Side-chain changes in a nanobody against a RelE/StbE family toxin

The target is a bacterial addiction module toxin of the RelE/StbE family, and the sequence used may represent one domain of it. The modeled binding site spanned a helical face and the strands beside it.

Target sequence: MVYQIVILSKAFHSLESLDKLTAKRILDKLSWLSQNFDNITHSPLKDAFSGTYKLRVGEWRVIYSFDVDKRVITVHLIGHRRDIYKLH

Starting nanobody (VHH) sequence: QVQLQESGGGLVQPGGSLRLSCAASGFSSPINQMNWVRQAPEKGLEWVSAIIGDGGVTYYKDSVKGRFTVSRDNAKNTLYLQMNSLKPEDAAQYYCAKLDVTSSSWRIYRGQGTQVTVSS

Predicted complex (target, then binder):
């Protein structure tokens, strides 16, 4: 089942600030996530990020949540693996 | 190809109302988010509202919650922003915006915008 993606303002800003090739890789992986949502094992985060999940794209991470009833994936943060966990 | 054209701006007094429209066409990715953004003189682009799907999920900047309502009519390929209780700080060029992703590229599209002026 295909999920819809919403990109919140912080993640939207991050995409605009990334080089175009890196942003494209992230967007392609988000498209893949949307199309394969029911067929994958999601990687949950703990503690301050509880209730969210990570998607790995090379050295970059996408922090997302989802709503099964509305079939929506919400992208909260996009950042480099060294920086992303400092945002909690 | 995504095409976007805003309309409905104008001059209103504080407390007044305007309804903005955005004619939109062309969409090829699973990201079905439409956005309203605005830019006041000498300020950066400010995100205002978003809507996805048939209008079941909406999101607003805190300063416009309760005053602005985003909606869409998918049969007409049109996005709306109902702006009530307008304040001087709402004066800006308003754009609808859409992220579109193709097999080889991506782009955030915005139309030419429509001007909202709030003054007594």
């Amino acid at each position: 089942m295909v999920y819809q993606i919403v990109i919140l303002s912080k993640a939207f800003h991050s995409l605009e600030s990334l080089d175009k090739l890196t942003a494209k890789r992230i967007l392609d992986k988000l498209s893949w996530l949307s199309q394969n949502f029911d067929n994958i094992t999601h990687s949950p985060l703990k503690d301050a990020f509880s209730g969210t999940y990570k998607l790995r794209v090379g050295e970059w991470r996408v922090i997302y949540s989802f709503d099964v009833d509305k079939r929506v994936i919400t992208v909260h943060l996009i950042g480099h693996r060294r920086d992303i966990y400092k945002l909690h | 190809q995504v095409q976007l054209q805003e309309s409905g701006g104008g001059l209103v007094q504080p407390g007044g109302s305007l309804r903005l429209s955005c004619a939109a066409s062309g969409f090829s990715s699973p990201i079905n988010q439409m956005n309203w953004v605005r830019q006041a003189p000498e300020k950066g682009l400010e995100w205002v509202s978003a809507i996805i799907g048939d209008g079941g999920v909406t999101y607003y900047k805190d300063s416009v919650k309760g005053r602005f309502t985003v909606s869409r009519d998918n049969a007409k390929n049109t996005l709306y922003l109902q702006m009530n209780s307008l304040k001087p700080e709402d004066a800006a060029q308003y754009y609808c915006a859409k992220l579109d992703v193709t097999s080889s590229s991506w782009r955030i599209y915005r139309g030419q915008g429509t001007q909202v002026t709030v003054s007594s």

All structures and binding effects here were computed, so read them as predictions rather than measurements. Residues are numbered sequentially along each chain, not by an antibody convention. Each mutant was compared with its parent sequence, the best design up to that point.

At the start, the binder's CDR1 and CDR2 loops lay against the strands, around target Gln4, Val6 and Ile7. CDR3 covered the helical face, from target Phe12 to Leu27.

The first change modeled was Ser104Gln, and it appeared to leave binding unaffected. Serine at this CDR3 position only grazed target Lys24, and the longer glutamine did no more. The parent sequence was kept.

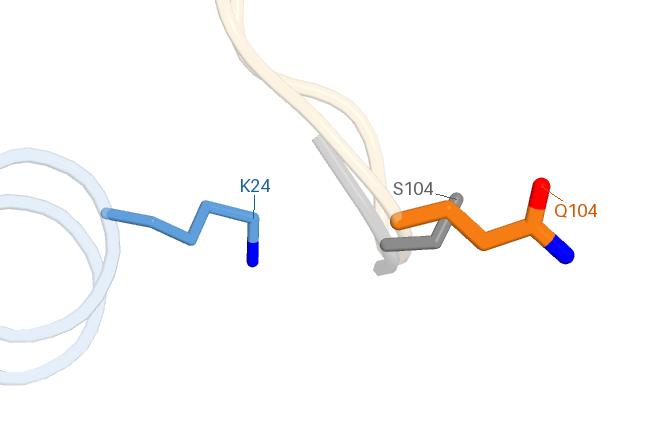
Ser104Gln near target Lys24, with the old side chain in gray, the new one in orange and the target in blue. The close-ups each come from a single predicted structure, whose polar contacts are dashed; the text follows the consensus of the predictions, so the two can differ.

Mutant Ile31Phe was predicted to be strongly affinity-enhancing. In CDR1, isoleucine had scarcely reached target Ile5, Ile7 and Leu27, whereas phenylalanine packed against all three and Leu30 as well. The larger ring probably filled a hydrophobic hollow between strand and helix, shielding it from water. This mutant became the parent sequence.

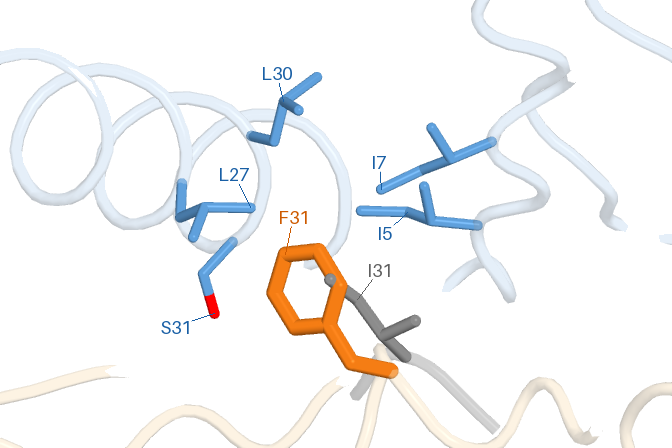
Ile31Phe with target Ile5, Ile7, Leu27, Leu30 and Ser31.

As for Tyr59Phe, the binder was expected to bind about as well as before. Either ring at this CDR2 position rested on target Val6 and Leu8, suggesting that the tyrosine hydroxyl added little. Tyrosine stayed.

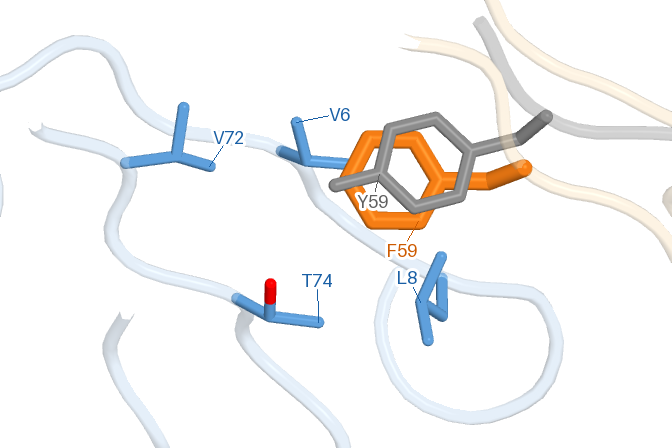
Tyr59Phe with target Val6, Leu8, Val72 and Thr74.

When Ser29Gln was introduced into the parent sequence, predicted binding was essentially unchanged. This CDR1 residue went from brushing target Gln4 to hydrogen bonding with it. Such a bond may do little more than replace bonds to water, and the change was not kept.

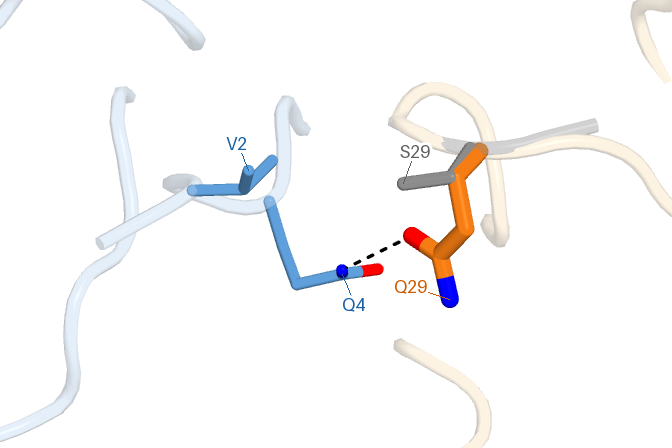
Ser29Gln with target Val2 and Gln4.

Next came Phe31Lys, and the prediction was greatly reduced binding. The ring's packing against target Ile5, Ile7, Leu27 and Leu30 vanished, leaving lysine in only faint contact with target Gln4. The binder also shifted, and its Thr102 and Trp106 lost hydrogen bonds to target Lys24 and Lys20, respectively. Burying a charge among nonpolar side chains is costly, which may explain why lysine did not take the ring's place. Phenylalanine was retained.

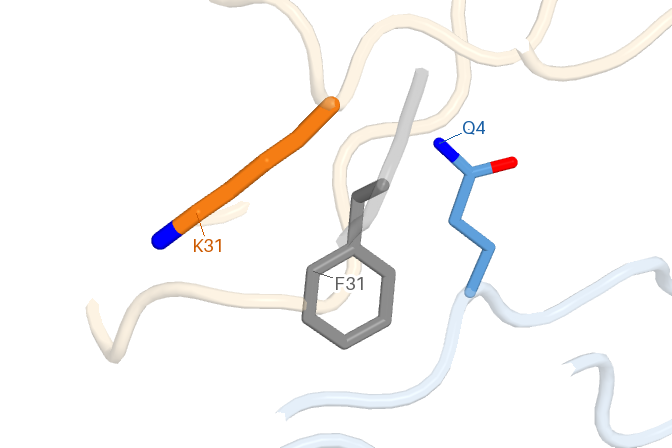
Phe31Lys with target Gln4, the old binder overlaid on the new pose.

The computed effect of Gln33Met on binding was strongly detrimental. Glutamine in CDR1 had lain against target Val6 and hydrogen bonded to the backbone of Ile7. Methionine touched both residues but lacked the amide needed for that bond. Nonpolar contact apparently could not compensate for leaving a backbone group without its partner, and glutamine stayed.

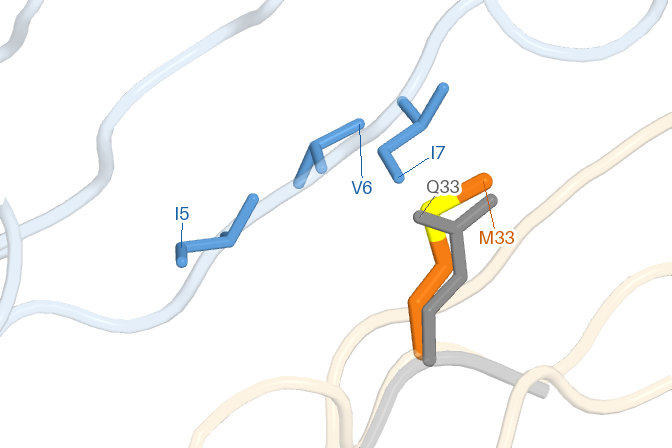
Gln33Met with target Ile5, Val6 and Ile7.

The change modeled next, Gly56Ser, appeared to enhance binding. Glycine in CDR2 had made no consistent contact, and serine only skimmed target Lys70. Nearby, however, binder Asp54 gained backbone and side-chain hydrogen bonds to target Gln4. Serine allows fewer backbone conformations than glycine, so it may have helped indirectly by steadying the loop. The parent sequence now carried Ile31Phe + Gly56Ser.

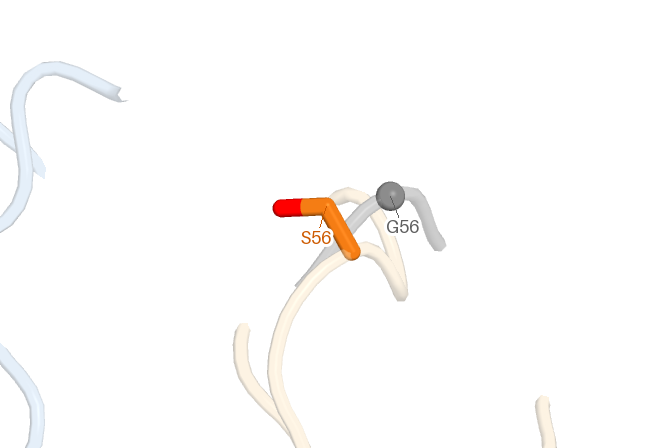
Gly56Ser, with no target residue close enough to be drawn.

Mutant Ile52Phe was predicted to be sharply affinity-lowering. Isoleucine in CDR2 had rested on target Val6, and phenylalanine reached Gln4 and Val72 too. Yet binder Gly53 and Asp54 lost their backbone hydrogen bonds to target Gln4, and binder Phe31 lost contact with target Leu30. The bulky ring may have wedged the surfaces apart, and it was not carried forward.

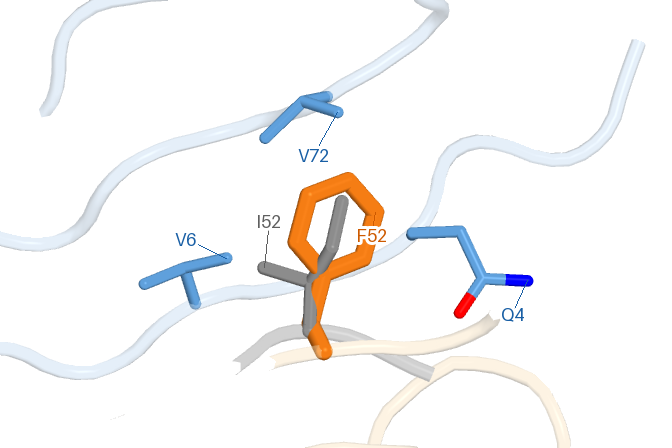
Ile52Phe with target Gln4, Val6 and Val72.

As for Gln33Met, now made in the parent sequence containing Ser56, the binder again ended up with much worse predicted binding. Methionine kept glutamine's packing against target Val6 and Ile7 and added Phe12, but gave up the bond to the Ile7 backbone. Binder Asn32 gained a hydrogen bond to target Gln4, while binder Asp54 lost its bonds there. The missing bond to target Ile7 was common to both methionine mutants, making it the likeliest cause. Glutamine was kept.

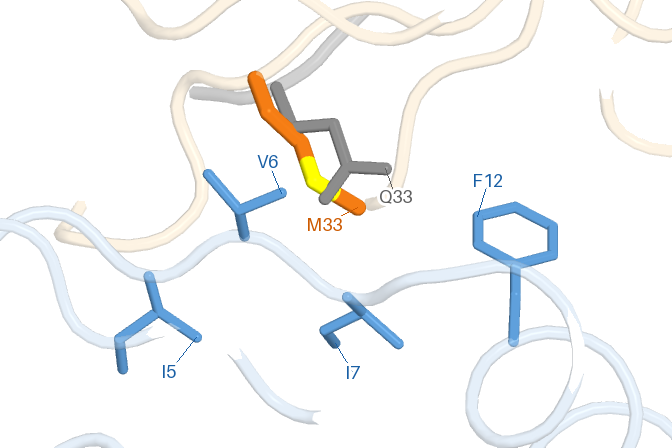
Gln33Met with target Ile5, Val6, Ile7 and Phe12.

When Ser105Asp was introduced, modeled binding stayed much the same. Serine in CDR3 had lightly touched target Lys24. Aspartate formed a salt bridge with target Lys20, while binder Val101 lost its packing against target Lys24. Charged groups give up favorable interactions with water in order to pair, so the net gain may have been negligible. The parent sequence stood.

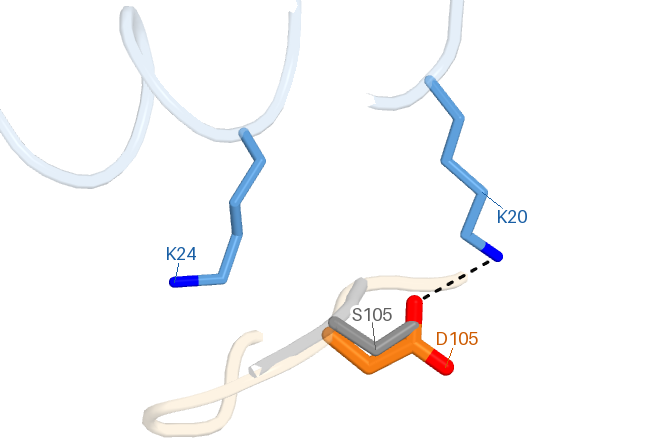
Ser105Asp with target Lys20 and Lys24.

For Thr102Gln, the prediction was no real effect on binding. Both residues at this CDR3 position hydrogen bonded to target Lys24 through their own backbone, which probably explains why the side chain mattered little. Threonine remained.

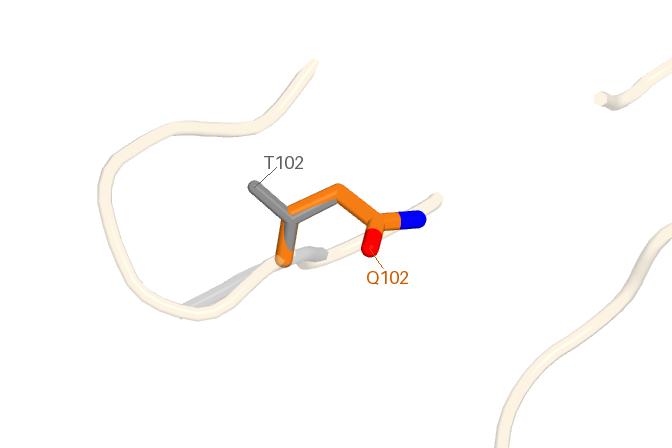
Thr102Gln, with no target residue near enough to be shown.

The predicted effect of Ile52Leu on binding was neutral. Leucine kept the contact with target Val6 and added Gln4 and Val72, while binder Gly53 and Asp54 lost their hydrogen bonds to target Gln4. With a side chain of the same size, the gains and losses may have balanced. The change was set aside.

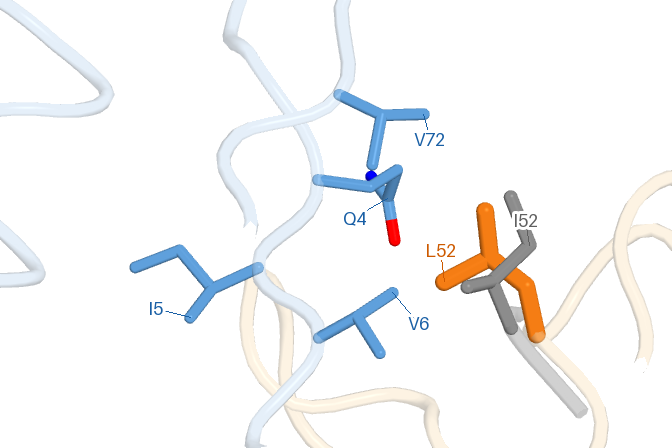
Ile52Leu with target Gln4, Ile5, Val6 and Val72.

Trp106Phe was modeled next, and it appeared to impair binding. Tryptophan in CDR3 had stretched across target Lys20, Ala23, Lys24 and Leu27, bonding to Lys20 through both its backbone and its side chain. Phenylalanine kept the other packing but lost every contact with target Lys20, and binder Val101 came away from target Lys24. This helical surface seemed to suit the broader indole ring and its NH donor, so tryptophan stayed.

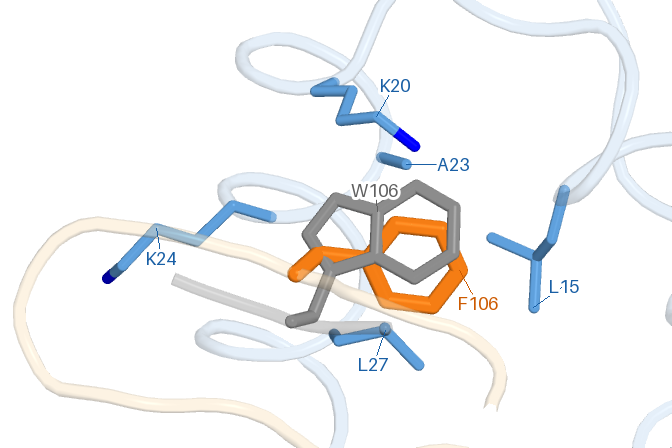
Trp106Phe with target Leu15, Lys20, Ala23, Lys24 and Leu27.

Mutant Ile52Ser was predicted to be affinity-enhancing. Where isoleucine had packed against target Val6, serine only grazed Val6 and Val72, and binder Gly53 and Asp54 lost their hydrogen bonds to target Gln4. In exchange, binder Ser56 gained packing and a backbone hydrogen bond with target Lys70, and binder Val57 settled onto target Val72.

A smaller residue probably let this part of CDR2 lie closer to the target. Phenylalanine, leucine and serine all cost the loop its backbone bonds to target Gln4, so size fitted their differing outcomes better than those bonds did. The parent sequence became Ile31Phe + Ile52Ser + Gly56Ser.

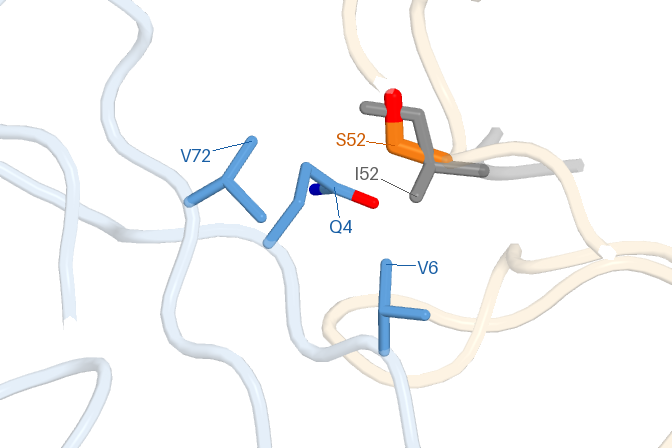
Ile52Ser with target Gln4, Val6 and Val72.

As for Phe31Val, the binder was expected to bind worse. Valine held on to target Ile5 but fell short of Ile7, Leu27 and Leu30. Binder Pro30 also lost its backbone bond to target Ile5 and its packing against Ile5 and Ser34, although the CDR2 bonds to target Gln4 returned. As with the original isoleucine, being hydrophobic was apparently not enough without the ring's reach. Phenylalanine stayed.

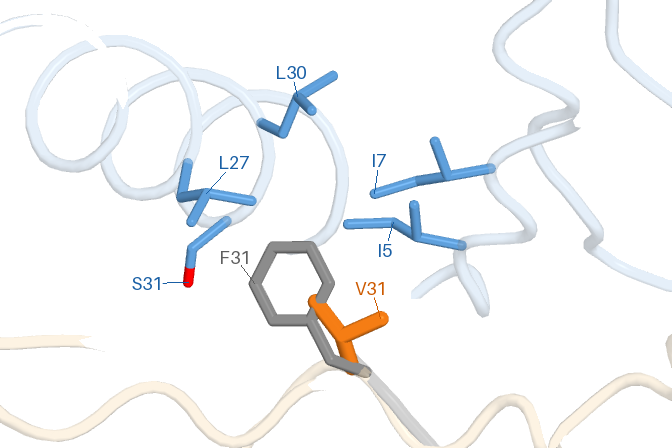
Phe31Val with target Ile5, Ile7, Leu27, Leu30 and Ser31.

When Ser29Ile was introduced into the parent sequence, predicted binding was greatly weakened. Serine had only brushed target Val2 and Gln4, and isoleucine made no lasting contact. In the shifted pose, binder Trp47 met target Leu8, and binder Gly53 and Asp54 regained backbone bonds to target Gln4. These contacts did not explain so large a loss. Since glutamine had been tolerated earlier, the loop may prefer a polar residue here, or one unbranched near the backbone. Serine was kept.

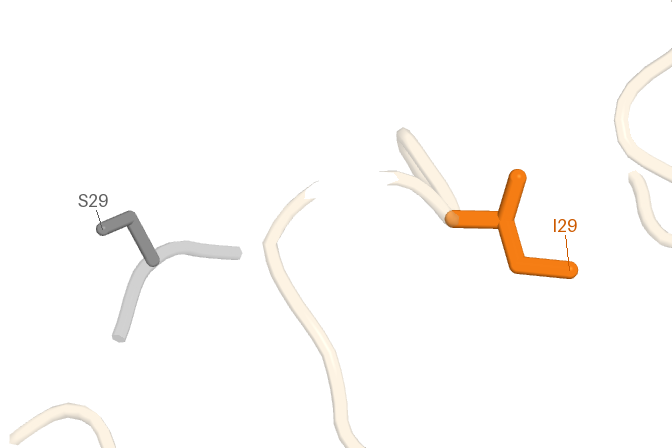
Ser29Ile, the old binder overlaid on the new pose, with no target residue close enough to be drawn.

Tyr59Phe was examined again in the updated parent sequence, and the prediction was no appreciable change in binding. Tyrosine now packed against target Val6, Leu8 and Thr74 and hydrogen bonded to Thr74. Phenylalanine lost only the bond, again suggesting that the ring did the useful work. The parent sequence kept tyrosine.

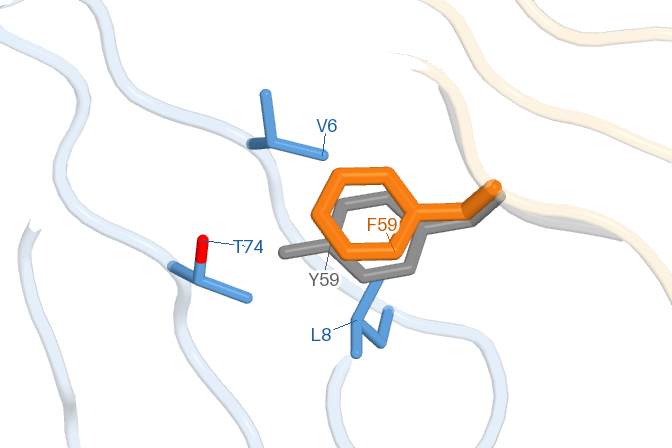
Tyr59Phe with target Val6, Leu8 and Thr74.

The computed effect of Asn32Asp on binding was neutral. Asparagine in CDR1 had hardly touched target Gln4, whereas aspartate packed against it and bonded to it through both backbone and side chain. The cost of drawing a charged group out of water may have offset these contacts. The change was not adopted.

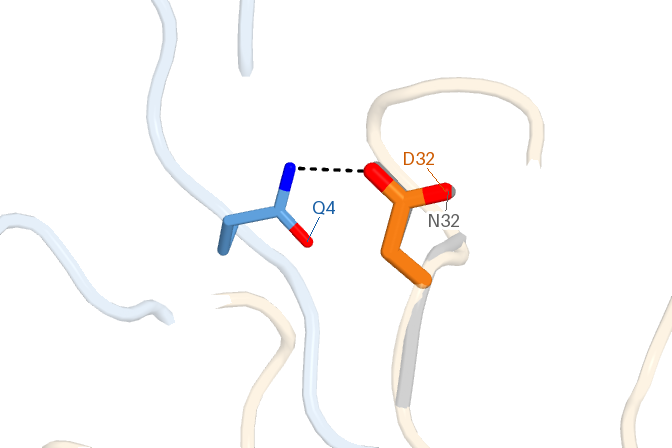
Asn32Asp with target Gln4.

Asn32Tyr was then modeled, and it appeared to leave binding about where it was. In place of asparagine's slight contact with target Gln4, tyrosine packed against target Ile5, Ile7 and Leu27. It also hydrogen bonded to the backbones of target Leu27 and Ser31 and to that serine's side chain.

Binder Phe31 took over from Pro30 the backbone bond to target Ile5 and the contact with target Ser31, and also met target Gln4. Binder Pro30 no longer packed against target Ile5. CDR1 thus seemed to have slipped by one residue, covering much the same hydrophobic patch in a different way. Asparagine stayed.

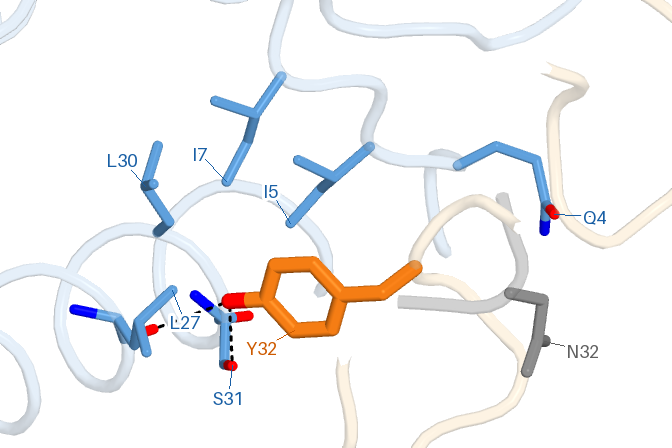
Asn32Tyr with target Gln4, Ile5, Ile7, Leu27, Leu30 and Ser31.

The best design overall was Ile31Phe + Ile52Ser + Gly56Ser. It was predicted to bind far better than the starting nanobody, and its interface was modeled with confidence.

Final sequence: QVQLQESGGGLVQPGGSLRLSCAASGFSSPFNQMNWVRQAPEKGLEWVSAISGDGSVTYYKDSVKGRFTVSRDNAKNTLYLQMNSLKPEDAAQYYCAKLDVTSSSWRIYRGQGTQVTVSS

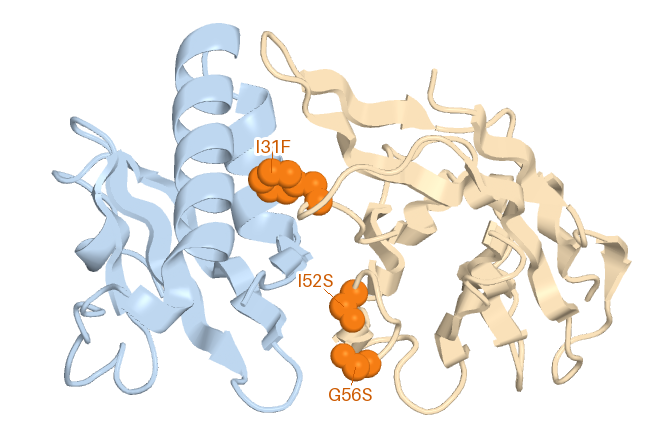
The whole final complex, with the target in pale blue, the binder in pale orange and the side chains that differ from the start as orange spheres.

Against this target, the predictions favor a large aromatic side chain at binder position 31, reaching target Ile5, Ile7, Leu27 and Leu30. They favor glutamine at binder position 33, bonded to the backbone of target Ile7, and tryptophan at 106, lying along the target helix from Lys20 to Leu27. In CDR2 they favor serine at 52 and 56, which appears to bring the loop against target Lys70 and Val72, while either tyrosine or phenylalanine serves at binder position 59. Around these, the final model has binder Pro30 paired with the backbone of target Ile5, binder Leu99, Val101 and Ile108 covering the helical face, and binder Arg110 in a salt bridge with target Glu16, though none of those positions was varied.

The predictions argue against lysine or smaller aliphatic residues at binder position 31, methionine at 33, a bulky ring at 52, isoleucine at 29 and a smaller ring at 106. Added polar contacts at 29, 32 and 105 brought no predicted gain. What the models favor is a binder that fills the target's hydrophobic patch, keeps the hydrogen bonds to its backbone and leaves CDR2 room to settle against the surface.